Mutating a minibinder against a Micrococcales hydrolase

The target is an arginase/agmatinase/formimionoglutamate hydrolase from Micrococcales, possibly a single domain of it.

Target sequence: MGGISTAGTRDEGRTGAVELTGRLVCGDLDEAAAVRRHLPEHVALTRAEPGCLRFAVEPTEDPLVWTVSELFVDRAAFDTHQARVRSSPWSEATSGVARDYVVESVTPDPTPTGASRGLDDDHHRRTQGAAHG

Starting minibinder sequence: PPLAQRLRVRLGDREIEFTTTDGLFSPREIERIAALPPAERRAAVARERRKLRRIARRIGLAGSPSQRAYEAFLDLLAQ

Here is the predicted structure of the unmutated complex.
Amino acid sequence: MGGISTAGTRDEGRTGAVELTGRLVCGDLDEAAAVRRHLPEHVALTRAEPGCLRFAVEPTEDPLVWTVSELFVDRAAFDTHQARVRSSPWSEATSGVARDYVVESVTPDPTPTGASRGLDDDHHRRTQGAAHG
Amino acid sequence: PPLAQRLRVRLGDREIEFTTTDGLFSPREIERIAALPPAERRAAVARERRKLRRIARRIGLAGSPSQRAYEAFLDLLAQ
Repeated sequence: MGGISTAGTRDEGRTGAVELTGRLVCGDLDEAAAVRRHLPEHVALTRAEPGCLRFAVEPTEDPLVWTVSELFVDRAAFDTHQARVRSSPWSEATSGVARDYVVESVTPDPTPTGASRGLDDDHHRRTQGAAHG
Repeated sequence: PPLAQRLRVRLGDREIEFTTTDGLFSPREIERIAALPPAERRAAVARERRKLRRIARRIGLAGSPSQRAYEAFLDLLAQ
């Protein structure tokens, strides 16, 4: 039913989801203009990557600062994304922009009952992406 | 738990590594500075340090461990 299948629902990779949160911080308005110019394609390409579960880059009231929130299904997906970005026009155009990031390995929310052990049967559910806590 | 982000760059005849688990980081700028001839690296490091300090103040991270770690790494690049 809906969307299922995200294949990643029970893939081994799901236990190593990777979340990046933080800020892009420009040093001046020229860098901010480069961010605004290149961000739409960067977002579209990233959201098209198979292991990307969430990718949001939002402006703030400070014209030099954006918030960043990314979630990838596993470490391999995150590493593949980083490798693509490293050689991208986005990376070149924004090379001087500082990133104030935290990258974390995340796990699904615990179920209240005893889920004891293990994700319950290994096939238990697709409790979706649990967000980090 | 936080994951380490690592960047290895070649500096002269050695390879050095910057590792961080959070905080300010400009990997492409580090790579660009490391690739400059030594004489140009000092000026580039000075400019990046000033920019980093301005950015850190703007977002409330002045004096933070991540700012200090990045500045220590910039010192290595300037050698």

All structures and outcomes here are computed predictions, and none has been measured in an experiment.

Trial 1. Binder phenylalanine 25 to isoleucine is predicted to perform far worse than the starting design, which remains the baseline. Phe25 sits in a loop and forms a backbone hydrogen bond with target Arg99, whereas the variant has no reliable bound structure. Isoleucine has the same backbone groups, so the cause may be the missing ring or the branching close to the main chain.

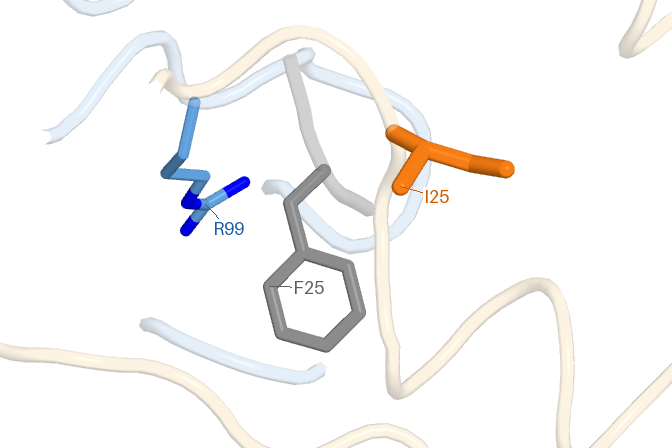
Phenylalanine 25 (gray) to isoleucine (orange), overlaid on the earlier pose, with target Arg99 in blue. Dashes in these pictures mark polar contacts in a single prediction; some don't hold up in repeat predictions, and the text doesn't count them.

Trial 2. Here binder phenylalanine 25 to tyrosine raises predicted binding and becomes the baseline. The backbone bond to target Arg99 persists. Binder Leu24 gains contact with target Ala98, while the backbone of binder Ile59 loses a hydrogen bond to target Arg23. An aromatic ring seems to suit this position, though no direct contact explains the benefit of the hydroxyl.

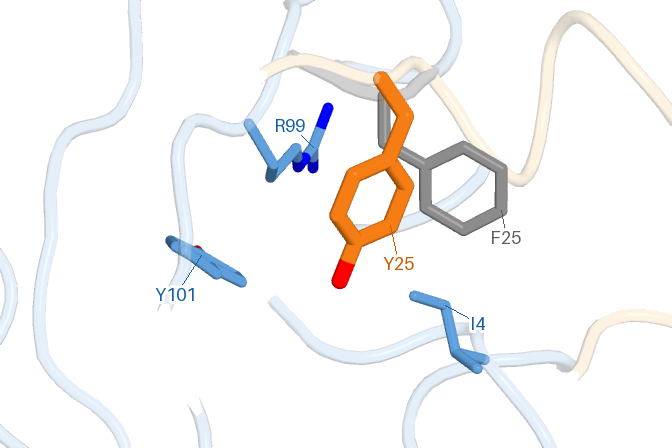
Phenylalanine 25 to tyrosine, with target Ile4, Arg99 and Tyr101.

Trial 3. Binder serine 26 to glutamine is likely detrimental to binding in the model, and is dropped. This loop serine only grazes target Gly96, Val97 and Ala98. Glutamine rests against Ala98, but binder Leu24 loses its own contact there, suggesting that the longer side chain competes with its neighbor.

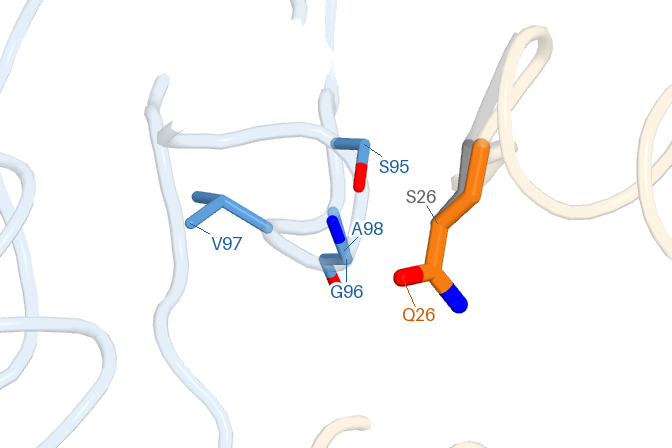
Serine 26 to glutamine, with target Ser95 through Ala98.

Trial 4. Binder lysine 51 to glycine is predicted to fare far worse than the baseline. From the second helix, the lysine forms a salt bridge with target Glu31 and a hydrogen bond to the backbone of target Gly96. Glycine has no side chain for either job and tends to destabilize helices, which may be why this variant cannot be placed with confidence.

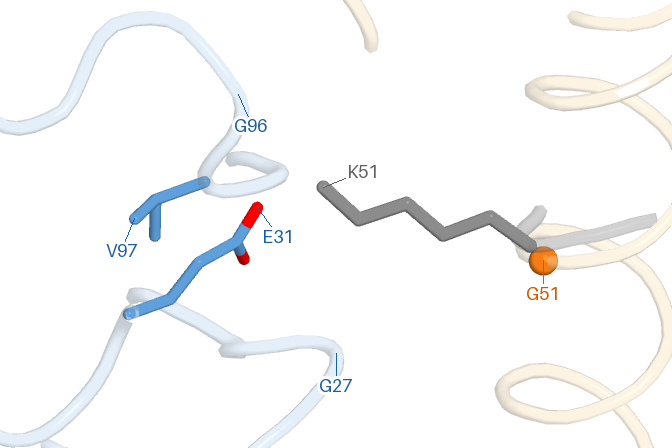
Lysine 51 to glycine, overlaid on the earlier pose near target Glu31 and Gly96.

Trial 5. Binder leucine 24 to histidine sharply lowers predicted binding. The loop leucine lies against target Ala98 and Asp100, but with histidine no convincing complex emerges. A flat, polar ring is probably a poor substitute for that aliphatic packing.

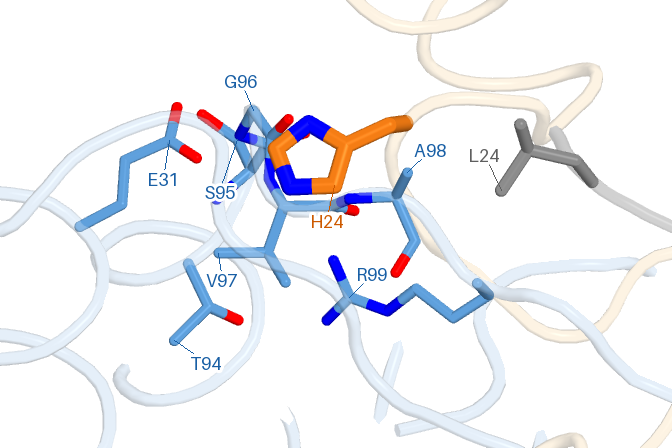
Leucine 24 to histidine, overlaid on the earlier pose near target Glu31 and Thr94 through Arg99.

Trial 6. Binder isoleucine 55 to leucine is expected to be highly detrimental to binding. Ile55, on the second helix, nestles against target Val25, Gly27 and Ala98, while the leucine variant finds no dependable position on the target. The two residues are isomers, so the fit appears to depend on shape as well as hydrophobicity.

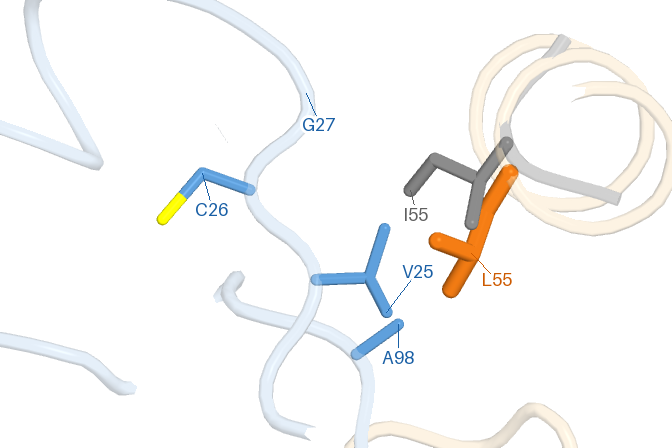
Isoleucine 55 to leucine, overlaid on the earlier pose near target Val25, Cys26, Gly27 and Ala98.

Trial 7. Binder arginine 54 to leucine performs far worse than the baseline in the prediction. This second-helix arginine only brushes target Gly27, yet replacing it leaves the binding mode uncertain. So light a contact does not explain so large a loss.

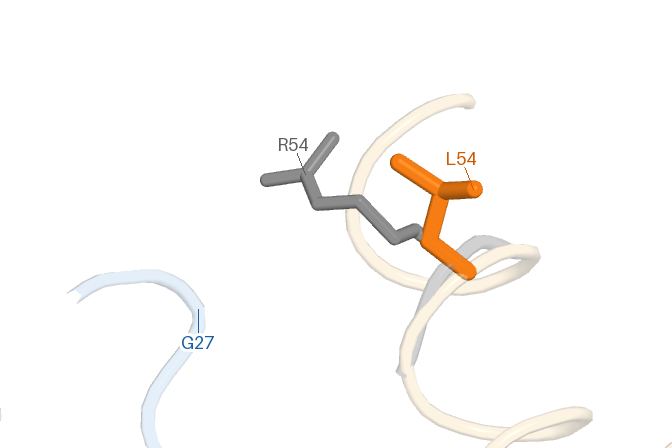
Arginine 54 to leucine, with target Gly27.

Trial 8. Here binder leucine 61 to arginine raises predicted binding and joins Tyr25 in the baseline. The loop leucine scarcely reaches target Arg23 and Asp100, whereas arginine lies against Asp100 and forms a salt bridge with it, apparently outweighing repulsion from nearby Arg23. Binder Gln5 and Ser26 also gain hydrogen bonds to the target backbone at Tyr101 and Gly96, respectively. In exchange, binder Pro1 lets go of target Ser105, and binder Leu24 of target Ala98.

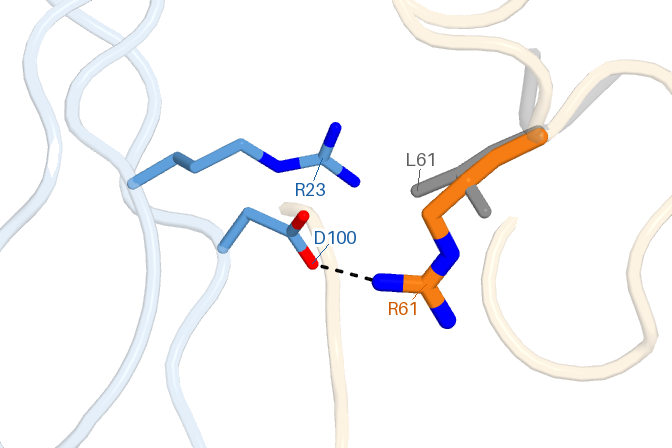
Leucine 61 to arginine, with target Arg23 and Asp100.

Trial 9. Binder isoleucine 55 to arginine is predicted to be very harmful to binding relative to the new baseline. Isoleucine's packing against target Val25, Gly27 and Ala98 gives way to a poorly defined complex. Like leucine, arginine probably has the wrong shape, and it also brings charge to a largely nonpolar patch.

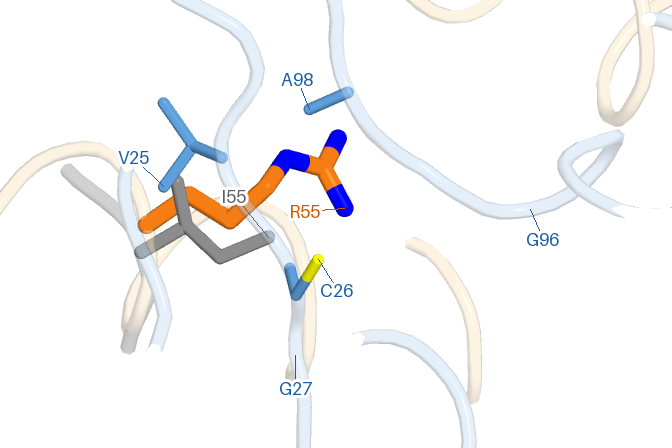
Isoleucine 55 to arginine, overlaid on the earlier pose near target Val25, Gly27 and Ala98.

Trial 10. Binder leucine 3 to proline is modelled as performing far worse than the baseline. Leu3, in the opening loop, lies along target Val103 and Glu104 and shares a backbone hydrogen bond with Val103. The variant has no trustworthy placement, plausibly because proline lacks an amide hydrogen and restricts the backbone geometry needed for such pairing.

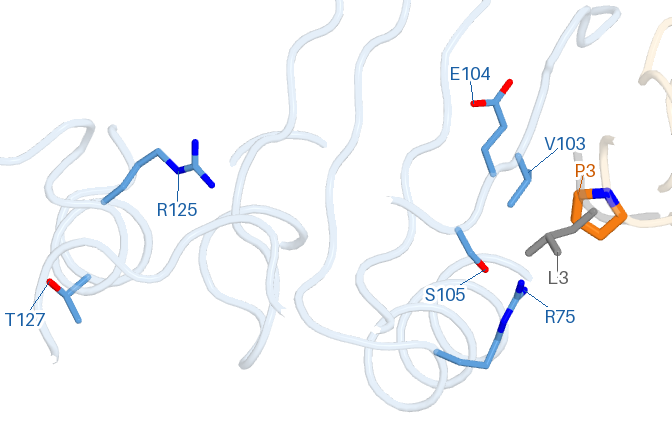
Leucine 3 to proline, with target Val103, Glu104 and Ser105.

Trial 11. Binder leucine 24 to asparagine greatly lowers predicted binding. Asparagine keeps the contact with target Asp100 and adds a hydrogen bond to it, but the binder shifts. Its Pro1 regains a backbone bond with target Ser105, while its Gln5 loses the bond to target Tyr101. Together with the histidine result, this suggests that nonpolar packing matters more here than an added hydrogen bond.

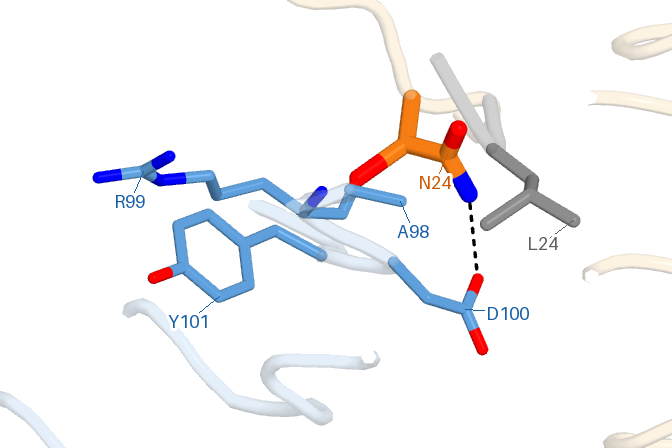
Leucine 24 to asparagine, with target Ala98 through Tyr101.

Trial 12. Binder arginine 61 to methionine is expected to be strongly detrimental to binding. Methionine is long and flexible but cannot reproduce the salt bridge to target Asp100, and the variant docks unconvincingly. Charge is probably part of arginine's advantage, though not the whole explanation, since the earlier uncharged leucine did support a defined complex.

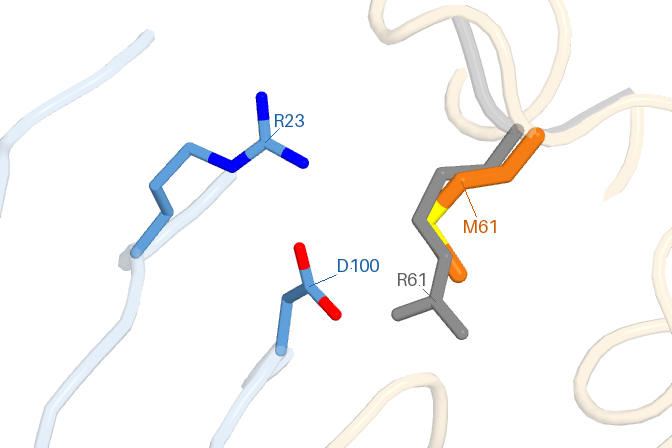
Arginine 61 to methionine, overlaid on the earlier pose near target Arg23 and Asp100.

Trial 13. Binder arginine 58 to valine is predicted to do far worse than the baseline. Arg58 extends from the second helix to form a salt bridge with target Asp62 and lean on target Leu64. With valine no clear bound arrangement appears, presumably because it offers neither the charge nor the reach.

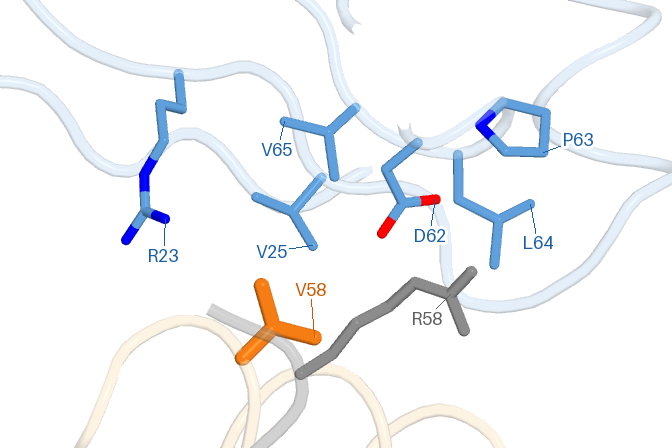
Arginine 58 to valine, with target Asp62 through Val65.

Trial 14. Binder arginine 58 to phenylalanine steeply lowers predicted binding. A large ring could in principle cover target Leu64, but it cannot replace the salt bridge to target Asp62, and the complex is again uncertain. Hydrophobic bulk alone seems insufficient, so Arg58 stays.

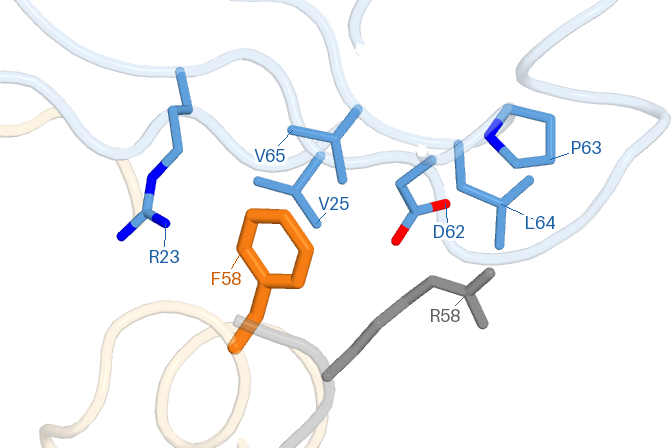
Arginine 58 to phenylalanine, overlaid on the earlier pose near target Asp62 and Leu64.

Trial 15. Binder proline 27 to glutamine is computed to be very damaging to binding. Pro27, in the first helix, has no lasting target contact, and glutamine only skims target Arg86, Ala130 and Ala131. Binder Ser26 switches its hydrogen bond from the backbone of target Gly96 to that of Ser95, and binder Gln5 loses its bond to target Tyr101. Proline's rigidity may help hold the adjoining loop in place.

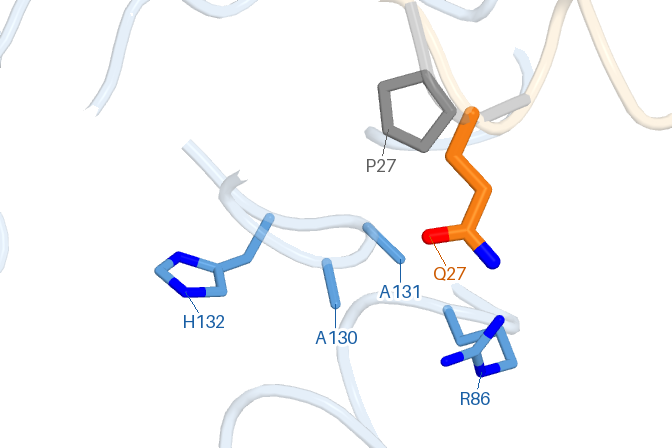
Proline 27 to glutamine, with target Arg86, Ala130, Ala131 and His132.

Trial 16. Binder arginine 54 to proline is predicted to perform far below the baseline. In this baseline Arg54 donates a hydrogen bond to the backbone of target Gly27, whereas proline makes no persistent contact. Binder Pro1 and Ile59 recover bonds to target Ser105 and Arg23, but binder Gln5 and Ser26 lose theirs to target Tyr101 and Gly96. Proline may distort the helix, although helix-friendly leucine also fares badly, which points to a role for arginine itself.

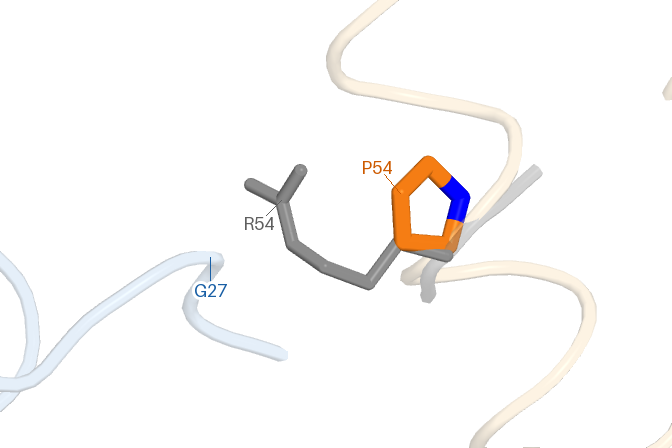
Arginine 54 to proline, with target Gly27.

Trial 17. Here binder arginine 32 to lysine raises predicted binding and is carried into the baseline. The first-helix arginine has no consistent partner on the target. Lysine forms a salt bridge with target Glu92 and sits against target Ser95, hydrogen bonding to it. Binder Ile55 gains contact with target Cys26, while binder Arg28 gives up hydrogen bonds to target Arg86 and Ser91. Since the charge is unchanged, lysine's smaller tip probably fits this site better.

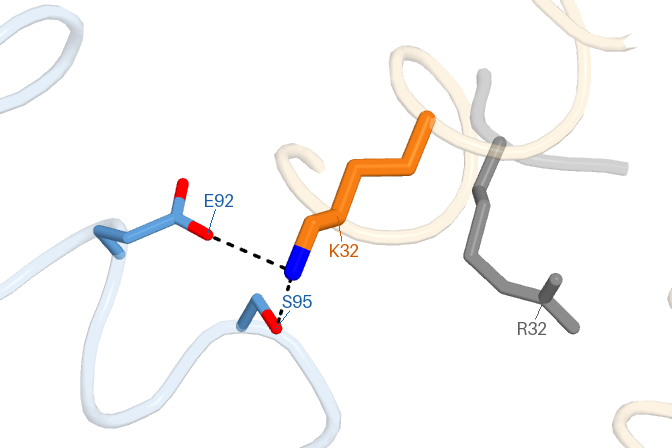
Arginine 32 to lysine, with target Glu92 and Ser95.

Trial 18. Binder aspartate 22 to isoleucine is expected to be severely detrimental to binding, and is dropped. The loop aspartate lightly touches target Asp100, Tyr101 and Val102, and isoleucine just grazes the first two. The binder shifts, its Gln5 losing the bond to target Tyr101 and its Ile55 the contact with target Cys26. The direct contacts explain little, but aspartate may support the shape of the loop.

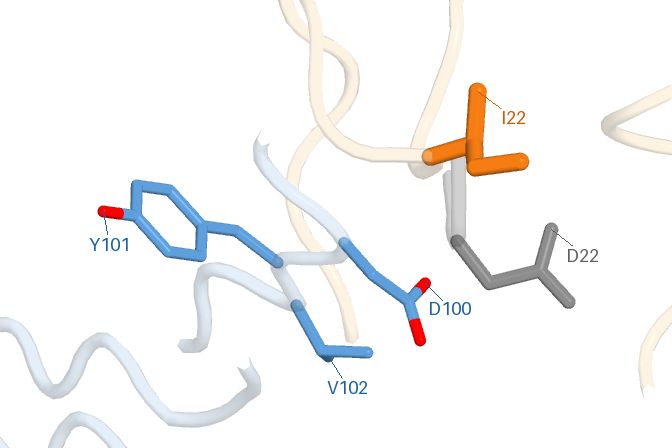
Aspartate 22 to isoleucine, with target Asp100, Tyr101 and Val102.

The best design is the one from trial 17, combining phenylalanine 25 to tyrosine, leucine 61 to arginine and arginine 32 to lysine. It is predicted to bind far better than the start, with a confidently modelled interface.

Final sequence: PPLAQRLRVRLGDREIEFTTTDGLYSPREIEKIAALPPAERRAAVARERRKLRRIARRIGRAGSPSQRAYEAFLDLLAQ

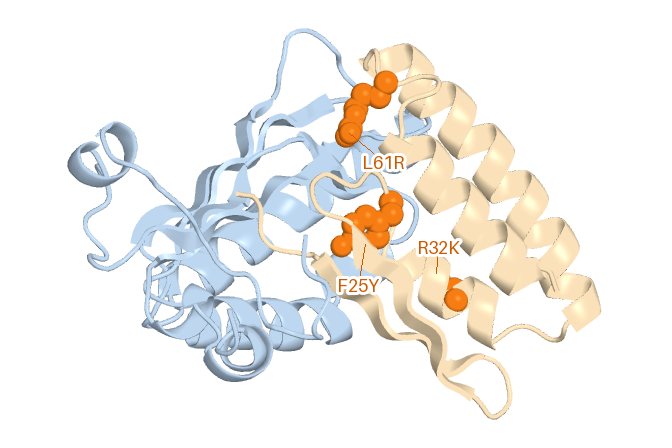
The final complex, with the target pale blue, the binder pale orange and the mutated side chains as orange spheres.

The predictions favor a binder that pairs with the target's backbone, with binder Leu3, Gly23 and Tyr25 bonding to target Val103, Tyr101 and Arg99, respectively. Binder Gln5 and Ser26 add further hydrogen bonds to that backbone. Among the side chains tried, the preferred ones are leucine at binder positions 3 and 24, an aromatic ring at 25, best of all tyrosine, and a small serine at 26. Position 55 favors isoleucine against target Val25, Cys26, Gly27 and Ala98.

Around these contacts, the predictions favor positive side chains that meet the target's acidic residues: binder Lys32 with target Glu92, Lys51 with Glu31, Arg58 with Asp62 and Arg61 with Asp100. They disfavor removing the charge at binder positions 51, 58 or 61, placing polar residues at 24, reshaping 55, or introducing proline at 3 or 54. They also favor keeping binder Asp22, Pro27 and Arg54, which appear to matter more than their sparse contacts suggest.